# Shaping an antibody Fv against an IS110 family transposase

The target is a bacterial IS110 family transposase, possibly just one domain of the protein. The binding site is largely helical, bordered by a short stretch of strand and by loops.

Target sequence: MIYVEIDIAKDKHDCYIVTSDGVFISDNLRITNTLEGFNTLHSIISSNCQVASDVRIGLEATGHYGINLENFLRTKGYQLTIFNPLAVASFRKS

Starting antibody Fv: VH: EVQLVQSGAEVKKPGSSVKVSCKASGYILADNPLHWVRQAPGQGLEWIGYIWAKYGVKKYAQKFQGRVTLTSDKSTSTAYMELSSLRSEDTAVYYCARASLAHWAFDVWGQGTTVTVSS VL: DIQMTQSPSSLSASVGDRVTITCRASEHVVTDLSWYQQKPGKVPKLLIYNADSLEEGVPSRFSGSGSGTDFTLTISSLQPEDVATYYCQHSYFYPYTFGQGTRLEIK

Structure prediction before any mutation:
């Protein structure tokens, strides 16, 4: 199981990728808010598992800046959880 | 202009190793995944694996796991594929190919390197 | 591993014919499918990416369609220079396997 937390911003997104055993695959991945950035994230995730159902992605609900990334990830078949900033901060610290 | 230029043809004995180079120009090699694909005489295309140096990612097809090693050298803009324990069925043309960051398809191909394995 | 199966394995057609080549994935690959052309003695060349998007410089007689498991490459009016072997490939999750190829010839 791969867990992905994404901090949404206007021009870039910070991504944290960890296994269910607590091993970080990446804790410093920054992608641009572009198709190239979205493909980068997908490729790193998909290089660490073989099916989309083994991935859980959490995004914070911060206005409209995450819409394009959200749509991209849904098109790739990922399951997304959208949550408020307080929940995101607590999740990120774990 | 983006180009991938590969090393020359090789003739090898069974049980030996081959190391094929792929020199990139017109872009930063590490920025894109670089894939390796082979084609045996009269056969189709077979995916071997890829390296994405910027993120430290390497992935190999199961068939080649344990026999293939993909590396790159940033200072020379050159990637390498090494295949060990060669057999006659490894006789093929070996290609390197760049994946587009926008769509992940292989938009630039090297010219191919013929590797012949015979006793 | 996701297997890609092309149909037909080979075909002959006349100049001007509409040609259809199919590709079936053993598992759902969303729209992460590309088509490549390999002319005799040449390296592969990208034609279609994302199932239906035409690569720059590729003639508009080429088109792609499909999603999930069933994909089609169409040449609306076959030209002599289209003699080649055509390959599909998925890029969804590794390994990124190719179809076995479809050899296209002119009658």
């Amino acid at each position: 199981m791969i867990y992905v937390e994404i901090d949404i911003a206007k021009d870039k997104h910070d991504c944290y990728i960890v296994t269910s055993d607590g091993v970080f695959i990446s804790d410093n991945l920054r992608i641009t808010n572009t198709l190239e950035g979205f493909n980068t994230l997908h490729s790193i995730i998909s290089s660490n598992c073989q099916v989309a159902s083994d991935v859980r992605i959490g995004l914070e609900a911060t206005g409209h800046y995450g819409i394009n990334l959200e749509n991209f990830l849904r098109t790739k078949g990922y399951q997304l959880t959208i949550f408020n900033p307080l929940a995101v901060a607590s999740f990120r610290k774990s | 202009e983006v180009q991938l230029v590969q090393s020359g043809a090789e003739v090898k004995k069974p049980g030996s190793s081959v190391k094929v180079s792929c020199k990139a120009s017109g872009y930063i090699l590490a920025d894109n995944p670089l894939h390796w694909v082979r084609q045996a005489p009269g056969q189709g295309l077979e995916w071997i694996g890829y390296i994405w140096a910027k993120y430290g990612v390497k992935k190999y097809a199961q068939k080649f796991q344990g026999r293939v090693t993909l590396t790159s050298d940033k200072s020379t803009s050159t990637a390498y594929m090494e295949l060990s324990s060669l057999r006659s069925e490894d006789t093929a043309v070996y290609y390197c190919a760049r994946a587009s960051l926008a769509h992940w398809a292989f938009d630039v191909w090297g010219q191919g390197t013929t590797v012949t394995v015979s006793s | 591993d996701i297997q890609m199966t092309q149909s037909p394995s080979s075909l002959s057609a006349s100049v001007g014919d509409r040609v259809t080549i199919t590709c079936r994935a053993s598992e759902h690959v969303v729209t992460d499918l590309s088509w490549y052309q390999q002319k005799p003695g040449k390296v592969p060349k990208l034609l279609i990416y994302n199932a239906d998007s035409l690569e720059e410089g590729v003639p508009s007689r080429f088109s792609g369609s499909g999603s999930g498991t069933d994909f089609t490459l169409t040449i609306s009016s076959l030209q002599p220079e289209d003699v080649a072997t055509y390959y599909c490939q998925h890029s969804y999750f590794y390994p990124y396997t190719f179809g076995q190829g479809t050899r296209l010839e002119i009658k």

None of these binders has been made or tested, and both structures and binding effects are computed predictions.

Binder residues carry H: for the heavy chain or L: for the light chain, while target residues have no prefix. Numbering runs sequentially along each chain, without an antibody scheme.

At the start, CDR-H2 lies against L29, T40, I44 and S47, and CDR-H3 meets E36, N39 and S43. CDR-L3 covers H42, S46 and the neighbouring loops, while L:D32 in CDR-L1 pairs with K76. Each round modifies the best design so far and is compared with it.

## Round 1: H:W52->Q + L:Y92->L

With H:W52->Q + L:Y92->L, the binder is predicted to hold the target far less firmly. Beforehand, H:W52 rests on T40, while L:Y92 lies against H42 and K76, hydrogen bonding to the K76 backbone and, through its own backbone, to H42.

The variant cannot be placed reliably, so its contacts are unknown. Leucine lacks tyrosine's ring and hydroxyl, which may matter, but either replacement could be responsible. Neither is kept.

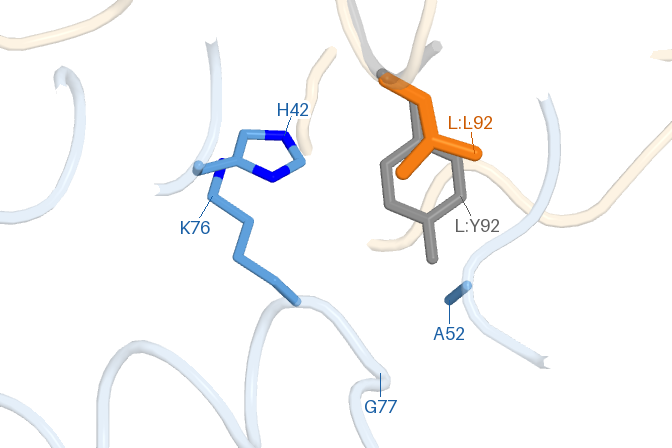
L:Y92->L is overlaid on the earlier pose near H42, A52, K76 and G77, with the old side chain gray, the new one orange and target residues blue. Throughout, dashed lines are the polar contacts of just the one model drawn; the text counts only contacts that most of the models share.

## Round 2: L:F93->Y

On this prediction, L:F93->Y would make binding much weaker. The CDR-L3 phenylalanine nestles among H42, S46, C49, Q50, V51, A52 and Y78, whereas the tyrosine variant has no dependable modelled position.

Tyrosine adds only a hydroxyl, so this pocket probably lacks either room for it or a partner to replace the water it sheds on burial. The starting design stays.

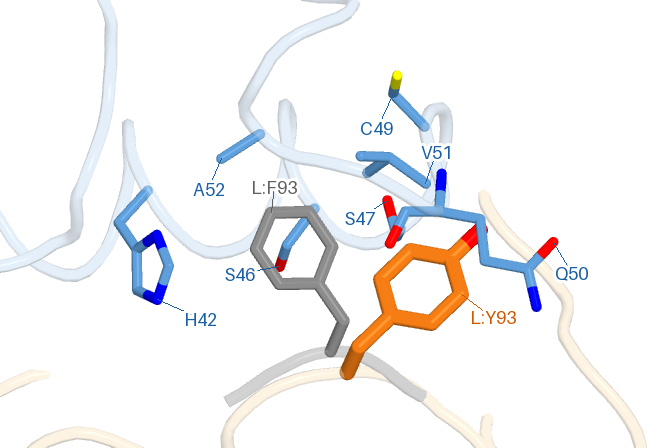
L:F93->Y is shown among H42, S46, C49, V51 and A52.

## Round 3: H:W104->Y

The H:W104->Y variant is expected to gain affinity. In CDR-H3, tryptophan presses against N39 and S43, while tyrosine only grazes S43.

Reduced contact does not itself explain the gain. One possibility is that the bulky indole fits awkwardly against these small polar residues. H:Y104 is carried forward.

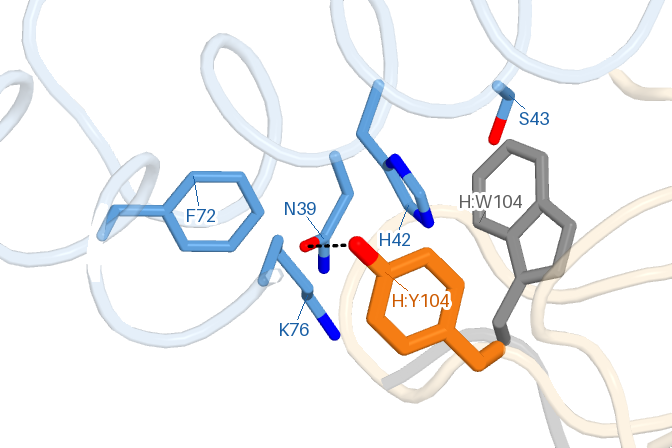
H:W104->Y is shown with N39, H42, S43, F72 and K76.

## Round 4: H:A102->S

With H:A102->S in place, the modelled binder plausibly binds about as well as before. Both residues hydrogen bond to N39 through the CDR-H3 backbone, and serine also touches E36.

A backbone bond can survive a change of side chain, which may explain the tolerance. The added contact brings no clear benefit, so alanine stays.

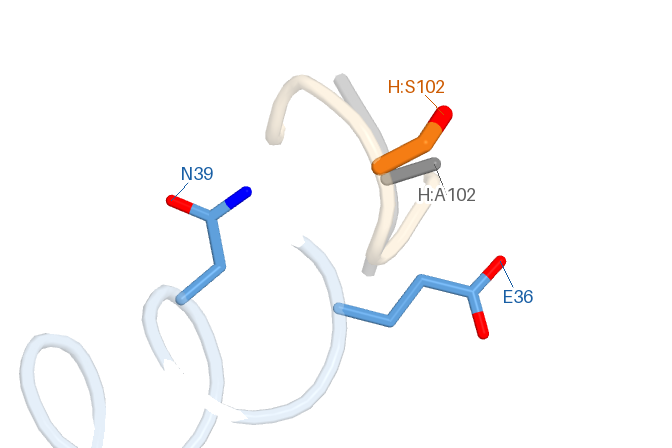
H:A102->S is shown beside E36 and N39.

## Round 5: H:W52->H

With H:W52->H, the binder is predicted to grip the target more firmly. The CDR-H2 tryptophan leans on T40 and S43, whereas histidine just brushes T40. New contacts appear elsewhere: H:Y50 hydrogen bonds to S47, L:Y94 hydrogen bonds to S43, and H:Y104 settles against S43.

The smaller ring may let these other residues reach the helix's serines, so it pays to look beyond the replaced position. H:H52 is kept.

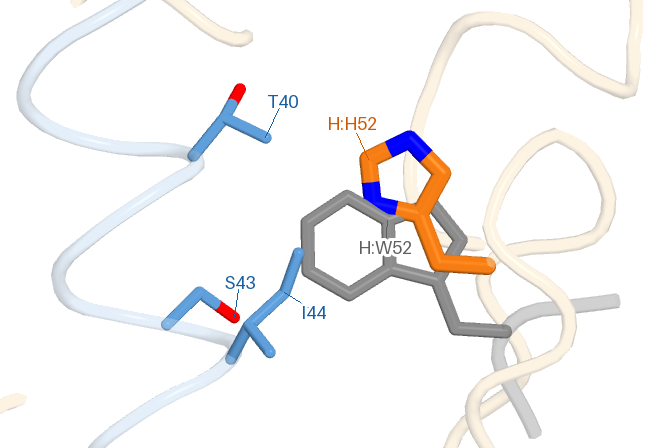
H:W52->H is shown with T40, S43 and I44.

## Round 6: H:V57->A + H:L101->K

By this calculation, H:V57->A + H:L101->K would weaken binding greatly. H:V57 in CDR-H2 lightly touches I44 and S47. H:L101 in CDR-H3 lies against E36 and bonds to N39 through its backbone.

Lysine near acidic E36 might look attractive, yet no trustworthy bound arrangement emerges. Lost nonpolar contact at either position could contribute, and the pair is discarded.

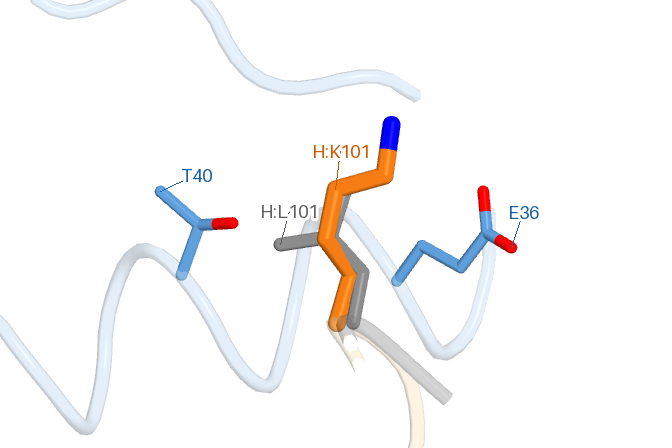
H:L101->K is overlaid on the earlier pose beside E36 and T40.

## Round 7: H:Y50->H + L:Y92->H

The H:Y50->H + L:Y92->H variant is expected to roughly match the affinity of the best design so far. H:H50 preserves the hydrogen bond to S47. L:H92 keeps its backbone bond to H42 and its contact with K76, but loses the packing against H42 and the bond to the K76 backbone.

Elsewhere, L:Y94 gains a backbone hydrogen bond to S46, while H:K59 loses its bond to the S47 backbone. Histidine, another polar aromatic, seems an adequate stand-in, but without a gain both tyrosines stay.

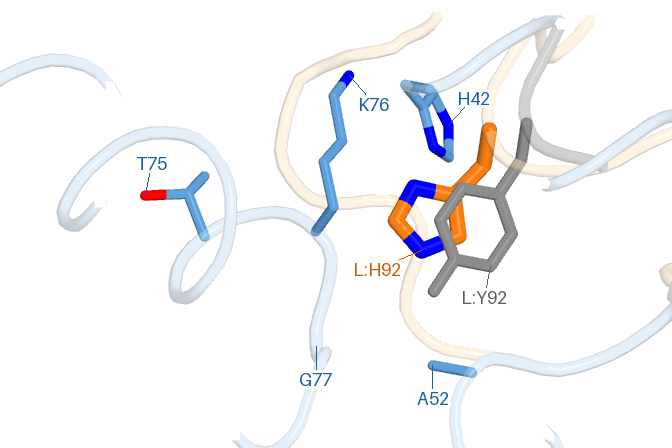
L:Y92->H is shown with H42, A52, T75, K76 and G77.

## Round 8: L:D32->G + L:F93->H

With L:D32->G + L:F93->H in place, the modelled binder plausibly binds far worse. Glycine removes the carboxylate that forms a salt bridge with K76, and histidine replaces the nonpolar ring lodged among H42, V51, Y78 and their neighbours.

The resulting complex is too uncertain to read, and this round cannot separate the two effects. Neither replacement is adopted.

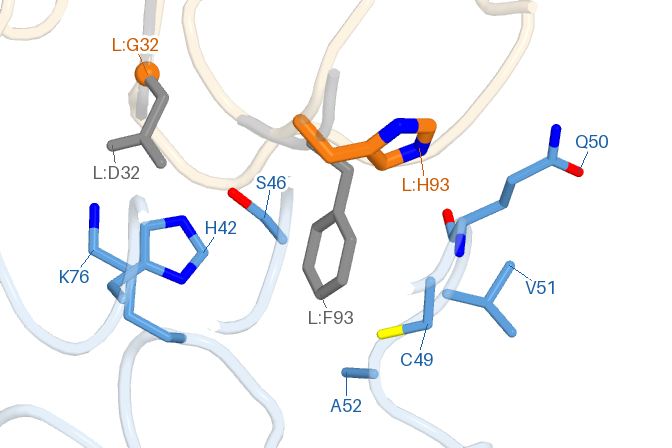
L:D32->G + L:F93->H is overlaid on the earlier pose near H42, S46, V51 and K76.

## Round 9: H:A102->S + H:Y104->V

With H:A102->S + H:Y104->V, the binder is predicted to hold the target more firmly. H:S102 retains the backbone bond to N39. H:Y104 by now contacts both N39 and S43, while valine contacts only N39.

Serine alone makes little difference in round 4, which points toward valine, although the background differs and the two may cooperate. The contacts offer no direct explanation, but a preference for less bulk here would also fit round 3. Both replacements are carried forward.

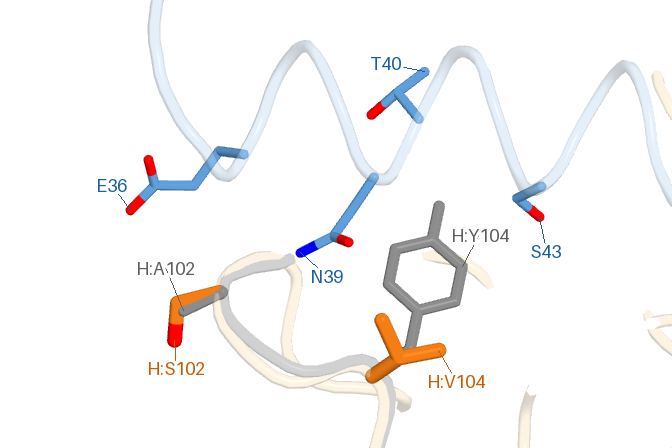
H:A102->S + H:Y104->V is shown with E36, N39, T40 and S43.

## Round 10: L:F93->H

On this prediction, L:F93->H would make binding far weaker. Phenylalanine fills the pocket between the helix and the adjoining loops, and with histidine the binder finds no convincing placement.

This replacement is thus damaging even with L:D32 present. Aromatic character alone appears insufficient, perhaps because histidine is smaller and more polar. L:F93 stays.

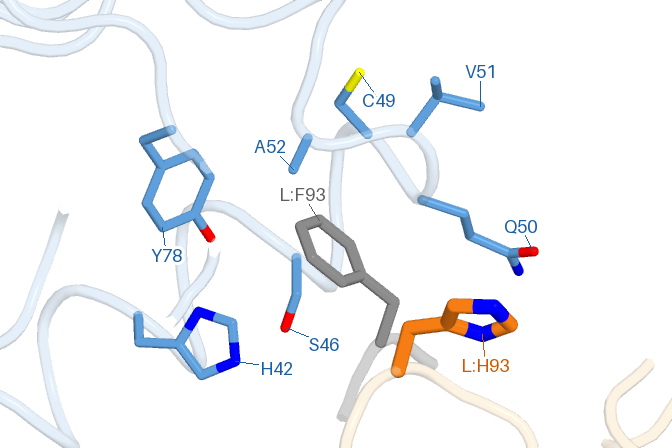
L:F93->H is shown among H42, S46, C49, V51 and Y78.

## Round 11: H:S102->E

The H:S102->E variant is expected to keep about the same affinity. The backbone bond to N39 persists, and glutamate now touches E36, bringing two negative charges close together.

Added contact may offset the repulsion, or water may screen it. As with alanine and serine, the backbone seems to be what counts. H:S102 is retained.

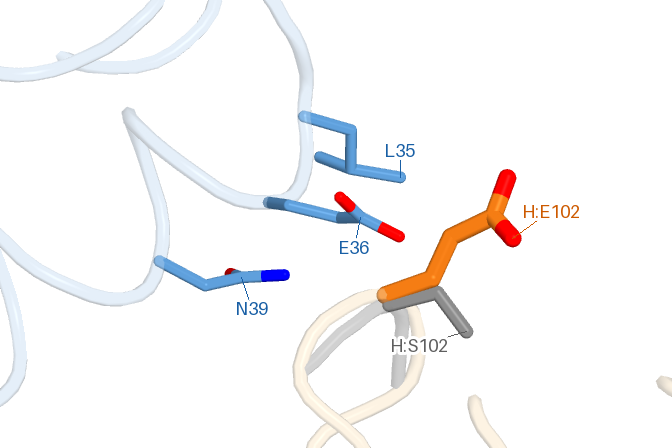
H:S102->E is shown beside L35, E36 and N39.

## Round 12: H:K59->Y

With H:K59->Y in place, the modelled binder plausibly binds much as before. The CDR-H2 lysine touches S47 and hydrogen bonds to its backbone. Tyrosine gives up that bond but lies across S47 and Q50.

Meanwhile, H:Y50 gains a hydrogen bond to S43, the L:Y94 backbone gains one to S46, and L:Y92 loses its packing against H42. These exchanges appear to cancel, and lysine stays.

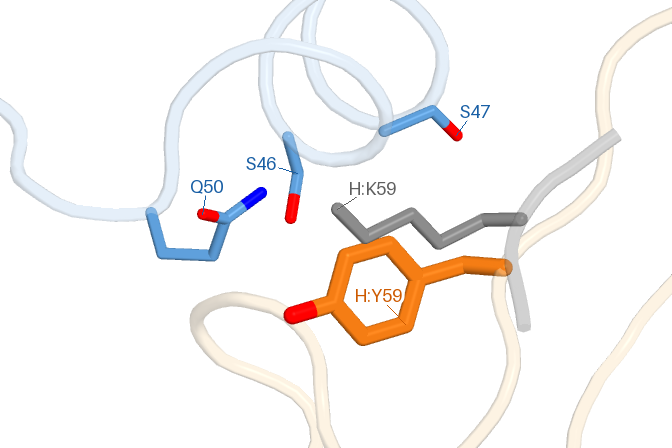
H:K59->Y is shown with S46, S47 and Q50.

## Round 13: L:D32->E + L:Y92->S

With L:D32->E + L:Y92->S, the binder is predicted to hold the target much less firmly. Glutamate keeps the K76 salt bridge and adds a hydrogen bond to H42. Serine loses tyrosine's contacts with H42 and K76, and its backbone bonds to S46 instead.

Nearby, L:Y94 gains backbone bonds with S46 and C49 but loses its bond to S43. L:F93 loses contact with H42, and H:K59 loses its S47 bond. Removing the ring may let CDR-L3 shift unfavourably despite the new bonds, though glutamate could share the blame. The pair is dropped.

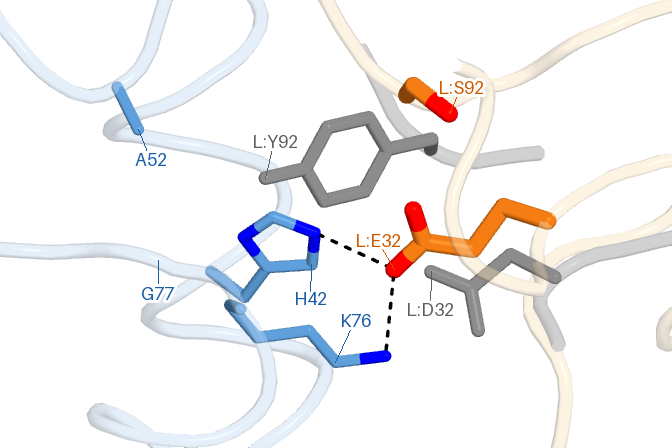
L:D32->E + L:Y92->S is shown with H42, A52, K76 and G77.

## Round 14: H:L101->N + L:Y94->Q

By this calculation, H:L101->N + L:Y94->Q would weaken binding sharply. Asparagine preserves leucine's contact with E36 and backbone bond to N39. Glutamine keeps the hydrogen bond to S43 and adds one to S47, but loses tyrosine's broad contact along S43, S46 and S47.

Surface hydrogen bonds compete with water and may not repay the loss of a well-seated ring. A cost from asparagine is also possible, and neither replacement is kept.

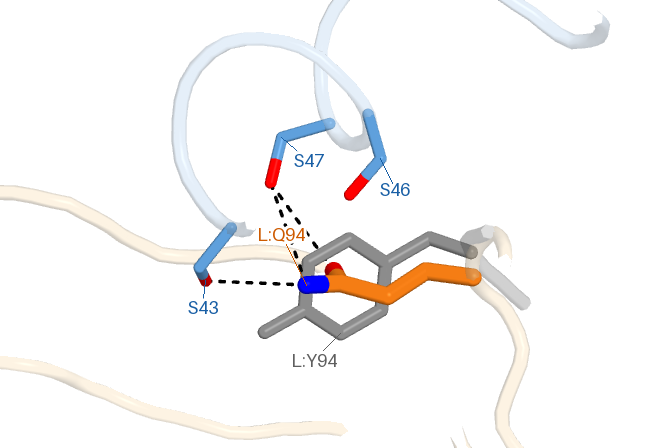
L:Y94->Q is shown beside S43, S46 and S47.

## Round 15: L:Y92->N + L:Y94->W

The L:Y92->N + L:Y94->W variant is expected to lose a great deal of affinity. The two tyrosines flank L:F93, with L:Y92 against H42 and K76 and L:Y94 along the helix's serines.

The variant's placement is too doubtful to assign contacts. Asparagine may cover too little surface, tryptophan may be too large, or both. The tyrosines stay.

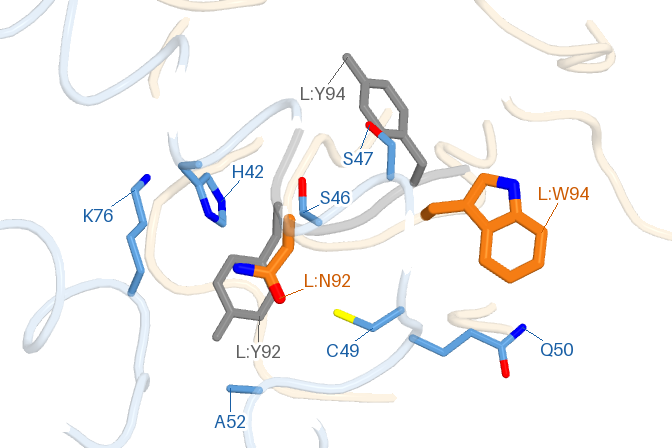
L:Y92->N + L:Y94->W is overlaid on the earlier pose near H42, S46, S47 and K76.

## Round 16: L:F93->R

With L:F93->R in place, the modelled binder plausibly binds far worse. Phenylalanine's snug fit beside C49, V51, A52 and Y78 gives way to a complex with no reliable geometry.

A long, charged side chain probably suits this partly nonpolar pocket poorly, in keeping with the results for tyrosine and histidine. Arginine is rejected.

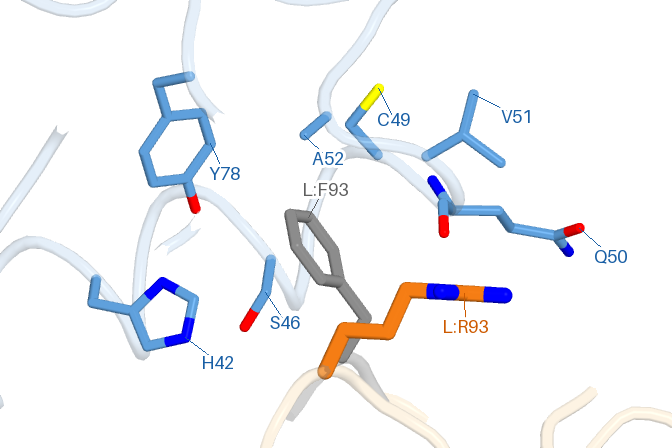
L:F93->R is shown among H42, S46, C49, V51 and Y78.

## The resulting design

The best design overall comes from round 9 and carries H:W52->H + H:A102->S + H:W104->V relative to the start. Its predicted binding is far better than the starting design's, and its interface is modelled with confidence.

Final antibody Fv: VH: EVQLVQSGAEVKKPGSSVKVSCKASGYILADNPLHWVRQAPGQGLEWIGYIHAKYGVKKYAQKFQGRVTLTSDKSTSTAYMELSSLRSEDTAVYYCARASLSHVAFDVWGQGTTVTVSS VL: DIQMTQSPSSLSASVGDRVTITCRASEHVVTDLSWYQQKPGKVPKLLIYNADSLEEGVPSRFSGSGSGTDFTLTISSLQPEDVATYYCQHSYFYPYTFGQGTRLEIK

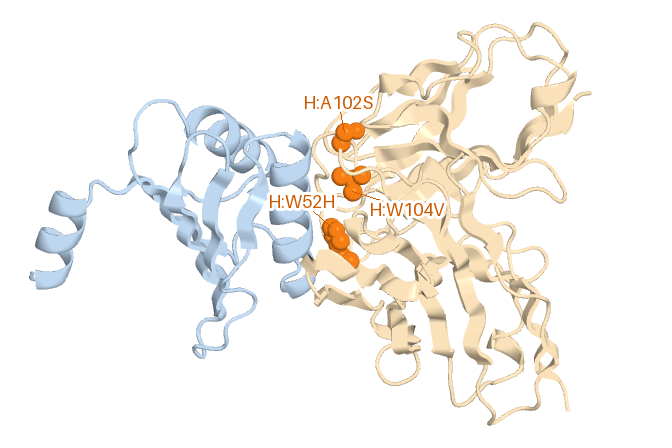
The whole final complex is shown with the target pale blue, the binder pale orange and the side chains that differ from the start as orange spheres.

## What this target wants from a binder

The predictions most clearly favor keeping L:F93 in the pocket lined by H42, S46, C49 to A52 and Y78. Tyrosine, histidine and arginine each cause a large predicted loss, so added polarity there is best avoided.

They also favor rings on either side: L:Y92, or possibly histidine, against K76, and L:Y94 along S43, S46 and S47. That evidence comes from paired replacements, as does the case for retaining the L:D32 salt bridge and nonpolar H:L101.

On the heavy chain, the predictions favor the smaller H:H52 and H:V104 over tryptophans facing the helix. H:S102 supplies a backbone bond to N39 that alanine and glutamate also provide, and H:K59 can give way to tyrosine. H:Y50 offers S47 a hydrogen bond, while H:Y55 and H:V57 cover the patch around I44, although H:Y55 is never varied. Overall, the modelled target prefers an aromatic CDR-L3 and modest bulk along its helix, and extra hydrogen bonds are no dependable substitute for that fit.